# Mutating a helical minibinder against a bacterial transposase

The target is a bacterial transposase, possibly a single domain of the protein.

Target sequence: MIVNKLNEWRIATSTNGHEIQVKVIPLKRIQNALTGKTWVEVGKAIQLKSGEEVGLNLDGKSFYASYNQLYRLN

The site spans several strands and an adjoining loop, where hydrophobic side chains lie among charged groups and accessible backbone. An 84-residue minibinder covers it mainly with its first two helices and the loop between them.

Starting design: SSPAEEREEIRYMRLHTSVANNHLKDDDYTLDQVRKAKEILRLTRRDVKKLGNSPEMLEAKRKLFTAIDAFEVKAAAVEAAAAQ

Structure prediction before any mutation:
């Protein structure tokens, strides 16, 4: 049996039970050094199907998306 | 910065603005999570200040620094409550 295989996409569920697919992407920050700029991963963030990128809440599992709706990674 | 570098810098400033704003909305967290977020955002502000000052960069910086300032107020309140 083939269950829904999410290649790079995961499921997040809203407080109303709606499900969307999102990507977990690296959250990086710029680190300026004498030799130039580098990018350092400091956490994770969310990419929506629209291409929009949003930050995770402090719990590292939930985020607010369209219409200020709260979603949680399954 | 090249135009491609500037676009990537703006993308990350916008993403950190979203991070800070979502941290502001969050009410389910530990003190350790708040302290870690505060440090990440402090370093982000410091390093972003060294970036260029095109009109688009200045607007992205303004939005980012506004969001970080608001989060720092929340973080200070959380830390003060924990110290009681």
């Amino acid at each position: 049996m083939i269950v829904n295989k999410l290649n790079e996409w995961r499921i997040a569920t809203s407080t109303n039970g709606h499900e969307i697919q999102v990507k977990v992407i690296p959250l990086k920050r710029i680190q300026n050094a004498l030799t130039g700029k580098t990018w350092v991963e400091v956490g994770k963030a969310i990419q929506l199907k629209s291409g929009e990128e949003v930050g995770l809440n402090l719990d590292g599992k939930s985020f607010y998306a369209s219409y200020n709706q709260l979603y949680r990674l399954n | 910065s090249s135009p491609a570098e500037e676009r990537e810098e703006i993308r990350y400033m916008r993403l950190h603005t979203s991070v800070a704003n979502n941290h502001l909305k969050d009410d389910d967290y530990t003190l350790d999570q708040v302290r870690k977020a505060k440090e990440i955002l402090r370093l982000t502000r410091r390093d972003v200040k060294k970036l260029g000052n095109s009109p688009e960069m200045l607007e992205a910086k303004r939005k980012l620094f506004t969001a970080i300032d608001a989060f720092e107020v929340k973080a200070a309140a959380v830390e003060a409550a924990a110290a009681q």

All structures and changes in binding described here come from computation, and none has been measured. Each mutant is made from, and compared with, the incumbent, meaning the best design so far.

## H16Q and V19S

In binder helix 1, His16 rests on target Leu27 and hydrogen-bonds to the Lys28 backbone, while Val19 touches target Leu27 and Gly55. The mutations are expected to reduce affinity sharply. No reliable complex emerges, possibly because both replacements offer Leu27 a poorer packing surface.

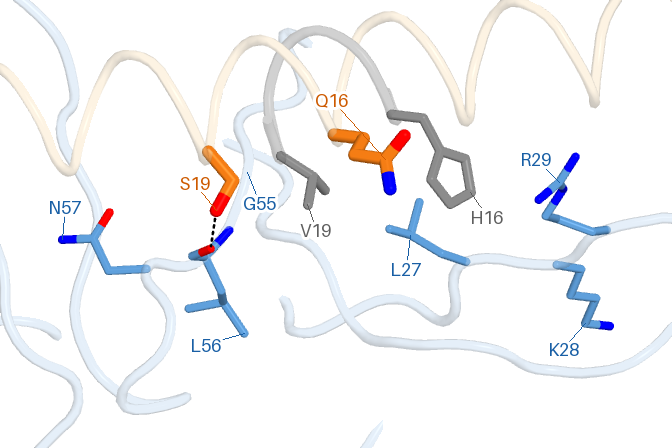
H16Q and V19S near target Leu27, Lys28 and Gly55, with old side chains gray, new ones orange and target residues blue. Here and below, any dashes link polar atoms that lie close in one sampled model; the text counts only contacts that most of the models share.

## S18W and F71V

Binder Ser18 touches target Val54 and hydrogen-bonds to the Gly55 backbone; Phe71, in helix 3, has no consistent partner. This mutant comes out far behind in the prediction. Trp18 lies against Val54 and Gly55 without the hydrogen bond, and Val71 stays unengaged. Binder Asn22 and His23 lose contact with target Tyr64 and Asn57, respectively, suggesting that the bulky indole unseats the helix.

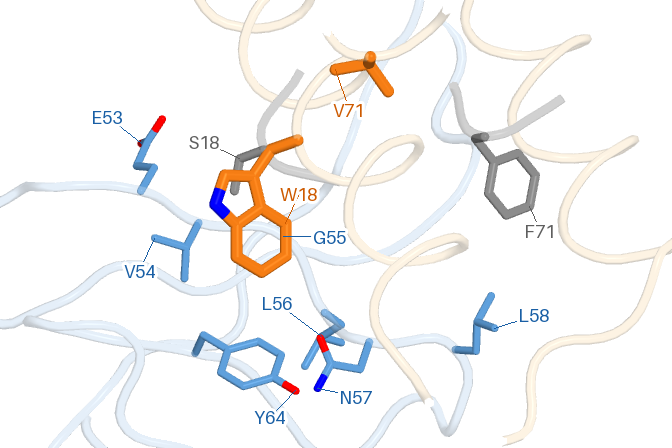
S18W and F71V, shown with target Val54, Gly55, Asn57 and Tyr64.

## N22L and D28K

Asn22 in helix 1 hydrogen-bonds to the target's Gly55 backbone and touches Tyr64, while Asp28 in the binder loop grazes target Asp59. The pair is predicted to impair binding severely. Leu22 contacts target Gly55, Leu56, Asn57 and Tyr64, and Lys28 finds no lasting partner. The binder loop gains hydrogen bonds to Asn57, but binder Val19 and His23 lose packing, so the rearrangement may cost more than it returns.

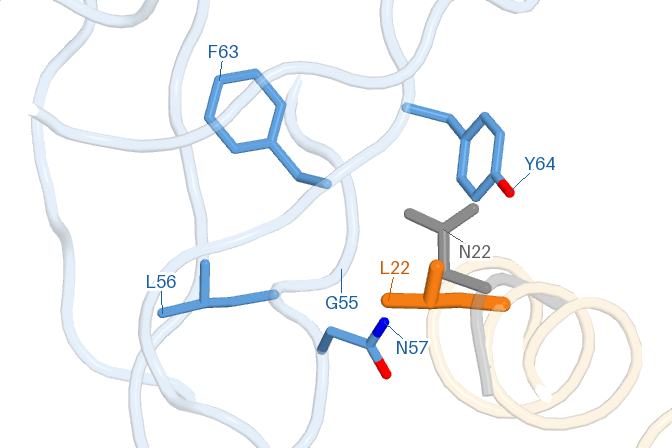
N22L beside target Gly55, Leu56, Asn57 and Tyr64.

## N22G and L43Y

Binder Asn22 spans target Gly55 and Tyr64, and Leu43 in helix 2 leans on target Arg29. Predicted binding is essentially unchanged, and the incumbent stays. Gly22 only brushes target Asn57 and Tyr64, Tyr43 keeps the Arg29 contact, and binder Asp47 picks up target Gln31 and Asn32. The Asn22 hydrogen bond seems dispensable, unless gains elsewhere mask its loss.

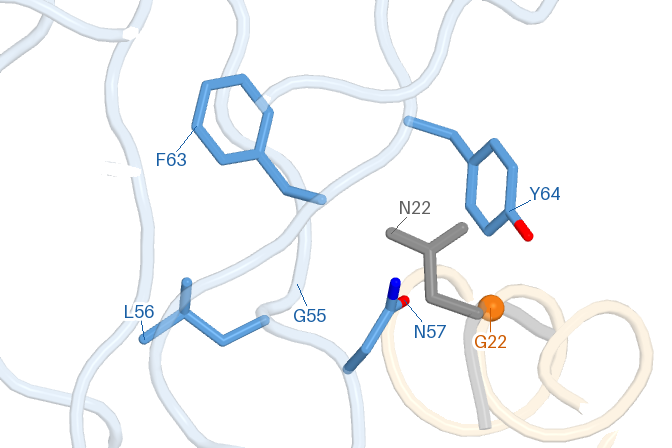
N22G with target Gly55, Asn57 and Tyr64.

## R11V and V19A

Arg11 in helix 1 forms a salt bridge with target Glu53, and binder Val19 meets target Leu27 and Gly55. A large reduction in affinity is expected. The mutant cannot be placed with confidence, plausibly because it gives up a charge pair and hydrophobic bulk together.

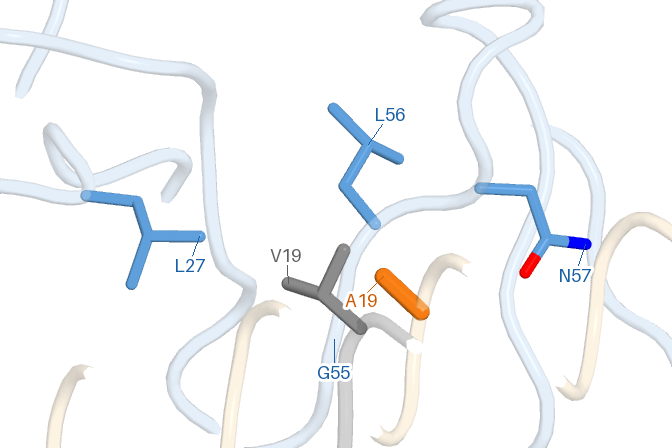
V19A next to target Leu27 and Gly55.

## L15N and N22Y

Binder Leu15 nestles among target Leu27, Ala45, Glu53 and Val54, while Asn22, further along helix 1, contacts target Gly55 and Tyr64. The prediction puts this mutant far behind, with no dependable binding mode. A polar amide in the largely hydrophobic seat of Leu15 is a likely cause, although the mutations are not separated.

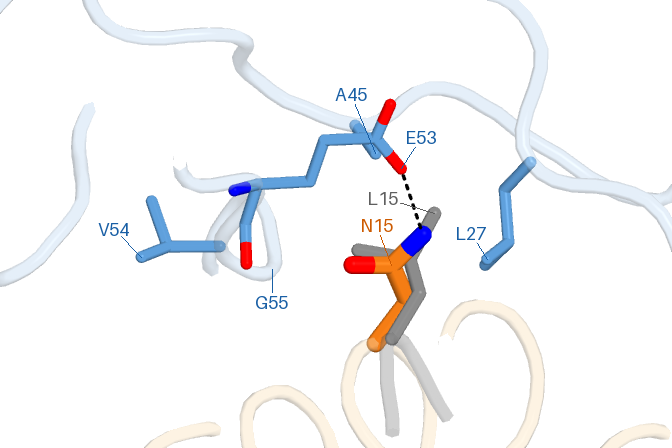
L15N among target Leu27, Ala45, Glu53 and Val54.

## Y12L and D47T

Tyr12 in helix 1 lies against target Lys28 and Trp39; Asp47 in helix 2 forms a salt bridge with target Arg29 and touches Ile30. Replacing both is predicted to impair binding greatly. The complex becomes uncertain, perhaps because losing an aromatic ring and a charge loosens both helices at once.

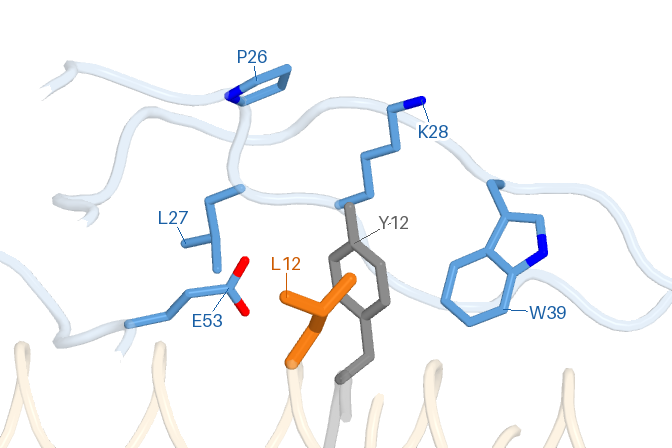
Y12L overlaid on the parent design's pose, near target Leu27, Lys28 and Trp39.

## E9D and R46I

Binder Glu9 touches target Ile30 and Trp39 and pairs with Lys37, while binder Arg46 sits near the similarly charged target Arg29. The mutant comes out behind in the prediction. Asp9 keeps the same partners, and Ile46 removes the charge opposition without making a stable contact. These contacts do not explain the decline.

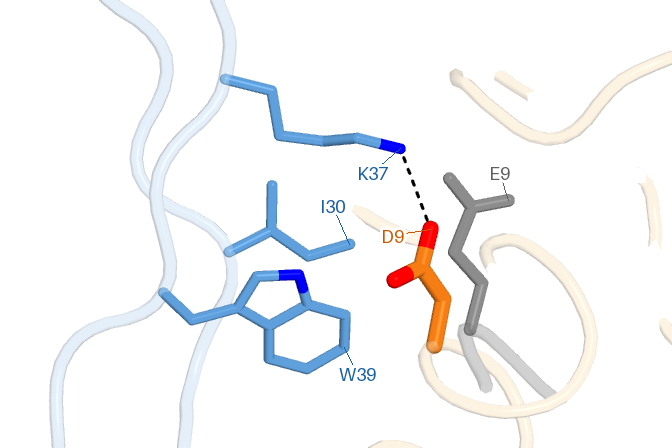
E9D beside target Ile30, Lys37 and Trp39.

## N22Y and A37N

Binder Asn22 engages target Gly55 and Tyr64, and Ala37 in helix 2 only just reaches target Leu58. These mutations are expected to enhance affinity, and the mutant becomes the incumbent. Tyr22 gives up the backbone hydrogen bond but rests against Tyr64, Asn37 meets Leu58 more fully, and binder Asp47 adds target Gln31 and Asn32. Aromatic pairing and better coverage of Leu58 may both contribute. Since Tyr22 is accommodated here, L15N looks the likelier source of the earlier loss.

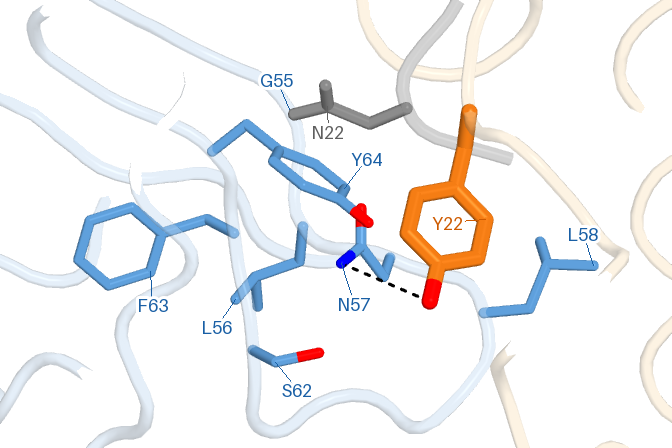
N22Y with target Gly55, Asn57 and Tyr64.

## V19F and L43F

In the new incumbent, binder Val19 touches target Gly55, and binder Leu43 touches target Arg29. The two phenylalanines are predicted to impair binding heavily, and no credible docking remains. Position 43 took an aromatic ring earlier, so crowding at position 19, close to the target backbone, is the more plausible cause.

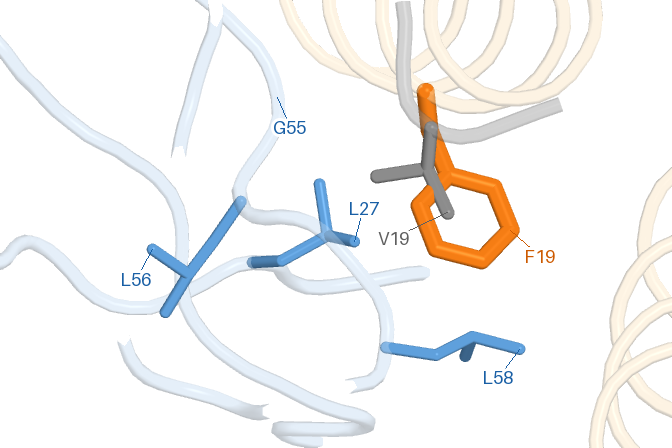
V19F near target Leu27, Gly55 and Leu58.

## Y29H and F71T

Tyr29 in the binder loop covers target Leu58, whereas binder Phe71 has no persistent target contact. This mutant falls far behind in the prediction, and its placement is unresolved. Histidine may cover Leu58 poorly, and threonine could disturb the binder's own packing.

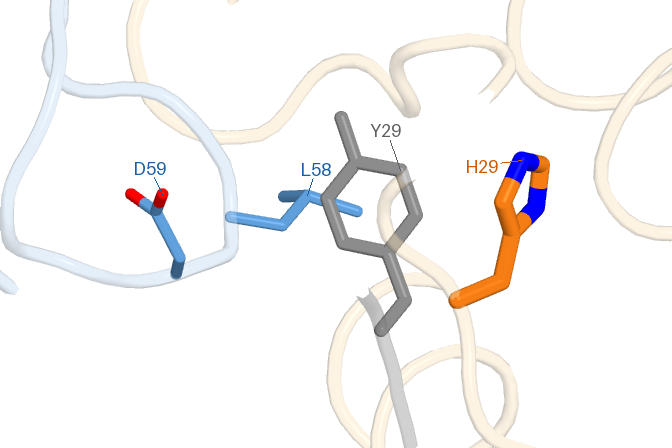
Y29H superimposed on the parent design's pose, with target Leu58 and Asp59.

## S18R and N37S

Binder Ser18 contacts target Val54 and bonds to the Gly55 backbone, and binder Asn37 adjoins target Leu58. The changes are expected to reduce affinity substantially. No trustworthy complex is found. Arginine may be too large for position 18, while serine offers Leu58 less surface.

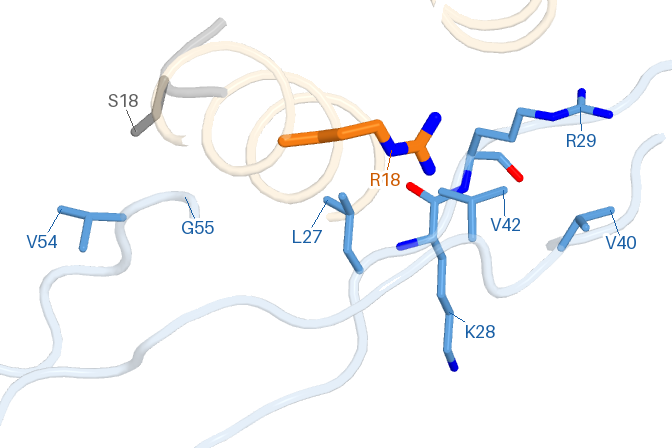
S18R laid onto the parent design's pose, with target Leu27, Val54 and Gly55.

## E5Y and Y29V

Glu5, early in helix 1, makes no regular contact, while binder Tyr29 rests on target Leu58. The prediction leaves this mutant far behind, without a well-defined bound position. Valine may be too short to reach Leu58, though an effect of Tyr5 cannot be excluded.

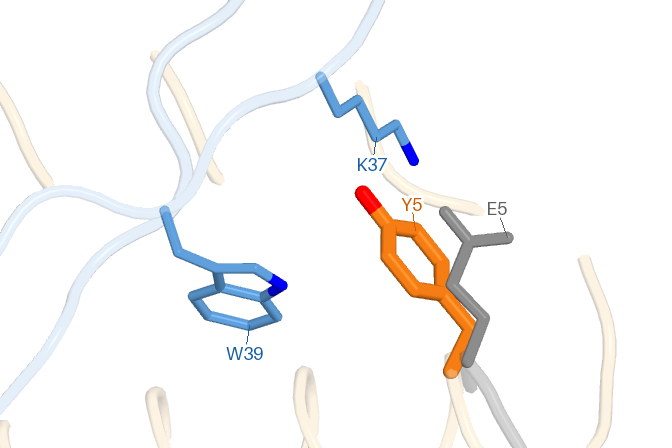
E5Y with target Lys37 and Trp39.

## S18F and Y29F

Both mutations remove a binder hydroxyl: Ser18 bonds to target Gly55 beside Val54, and Tyr29 of the binder lies on target Leu58. Binding is predicted to be severely impaired. The model settles on no convincing arrangement. Bulk at position 18 is again suspect, so this says little about the tyrosine hydroxyl itself.

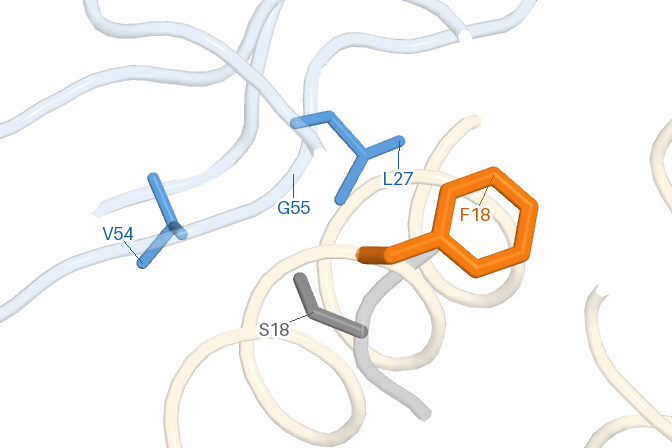
S18F placed on the parent design's pose, near target Leu27, Val54 and Gly55.

## Y29L and K50H

Binder Tyr29 contacts target Leu58, and Lys50 in helix 2 contacts target Asn32. The pair is expected to reduce affinity greatly. Leu29 and His50 only skim those partners. Binder Tyr22 gains target Ser62, but binder Arg11 loses packing against target Glu53, and binder Asp47 loses a hydrogen bond to Asn32. Loosening at both ends of helix 2 may account for the result.

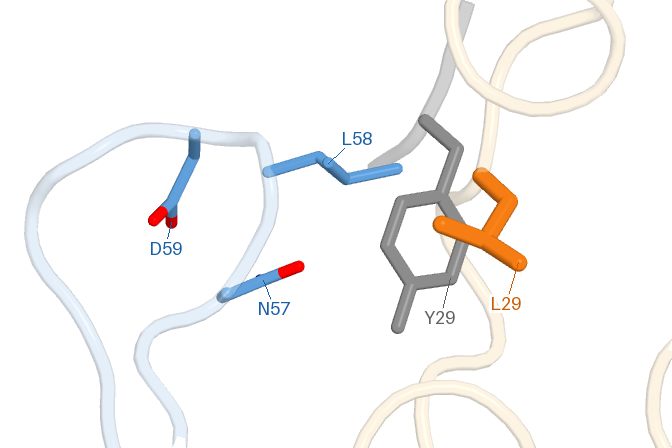
Y29L beside target Asn57, Leu58 and Asp59.

## N37L and T44S

On helix 2, Asn37 touches target Leu58 and Thr44 grazes target Arg29. The mutant comes out far behind in the prediction. Leu37 and Ser44 keep those contacts, while binder His16 and Leu51 gain target Arg29 and Ile30, respectively. Nothing in this pattern accounts for so large a loss.

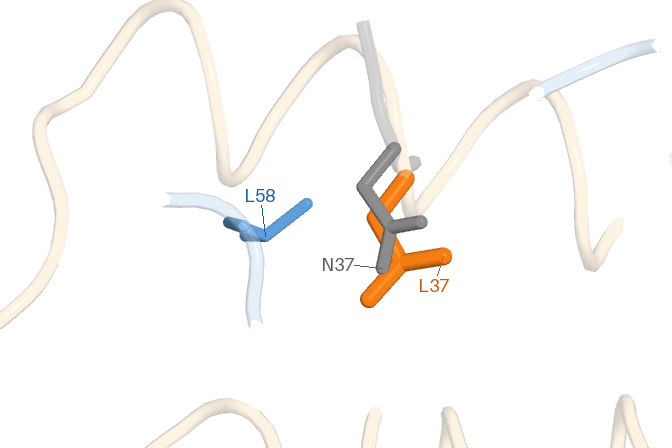
N37L next to target Leu58.

## H23F and T44I

His23 in helix 1 has no stable partner in the incumbent, and binder Thr44 grazes target Arg29. The mutations are predicted to improve binding, and both are carried forward. Phe23 now lies against target Leu58 and Ile44 against Arg29, although binder Asp28 approaches the similarly charged target Asp59. Added nonpolar packing probably outweighs that repulsion, but neither mutation can be credited alone.

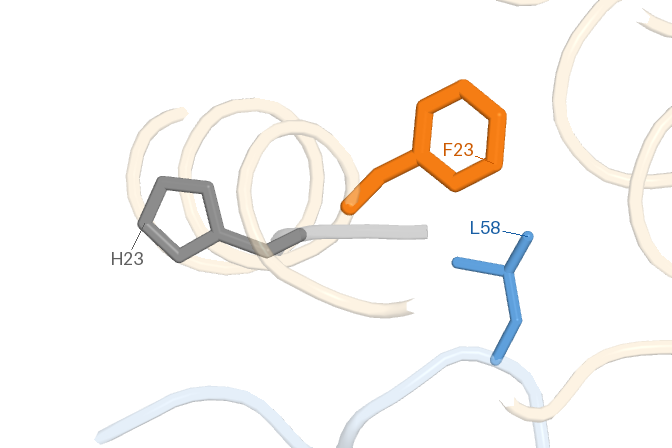
H23F next to target Leu58.

## E9H and L15D

Binder Glu9 pairs with target Lys37 beside Ile30 and Trp39, and binder Leu15 sits among target Leu27, Ala45, Glu53 and Val54. A steep reduction in affinity is expected, and no reliable bound structure emerges. Aspartate would put a negative charge in a hydrophobic patch next to Glu53, while histidine probably forfeits the salt bridge.

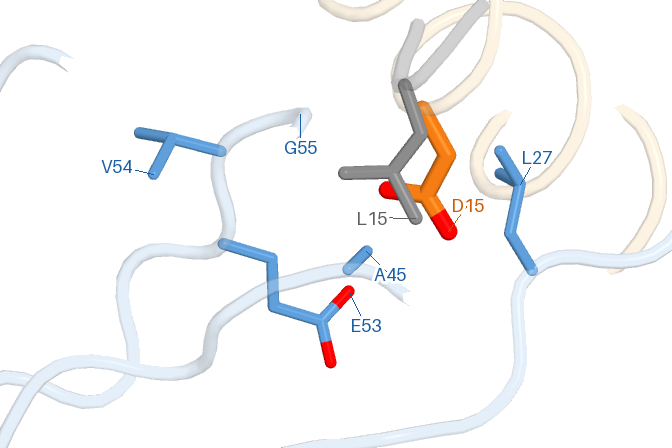
L15D overlaid on the parent design's pose, among target Leu27, Ala45, Glu53 and Val54.

## The resulting design

The best design carries N22Y, H23F, A37N and T44I. It comes out far ahead of the start in the prediction, with a confidently modelled interface.

Final sequence: SSPAEEREEIRYMRLHTSVANYFLKDDDYTLDQVRKNKEILRLIRRDVKKLGNSPEMLEAKRKLFTAIDAFEVKAAAVEAAAAQ

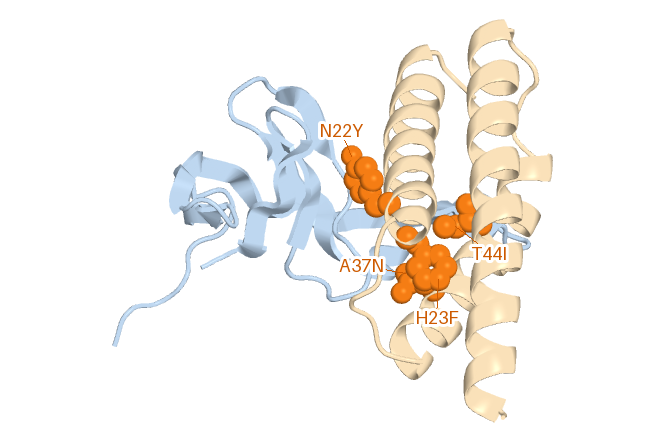
The whole final complex, with the target pale blue, the binder pale orange and side chains that differ from the start as orange spheres.

## What this target wants from a binder

Because mutations come in pairs, preferences at single positions are inferences. Along binder helix 1, the predictions favor hydrophobic Leu15 in the patch formed by target Leu27, Ala45 and Val54, aromatic Tyr12 against target Trp39, and His16 bonded to the target's Lys28 backbone. The fit over target Gly55 appears tight, favoring a small hydrogen-bonding serine at binder position 18 and valine at 19. Nearby, binder Tyr22 suits target Tyr64.

The predictions also favor surrounding target Leu58, which the final binder does with Phe23, Tyr29, Gln33, Asn37 and Phe71. Target Arg29 takes nonpolar packing from binder Leu43 and Ile44 and a salt bridge from binder Asp47. Binder Glu9 and Arg11 supply complementary charges to target Lys37 and Glu53.

Disfavored mutants include those with polar residues at binder position 15, bulky ones at 18, smaller or larger ones at 19, or any tested replacement of Tyr29. Hydrophobicity alone is no guide: the mutants with leucine at 22 or 37 keep or add contacts, yet are predicted to bind much more weakly.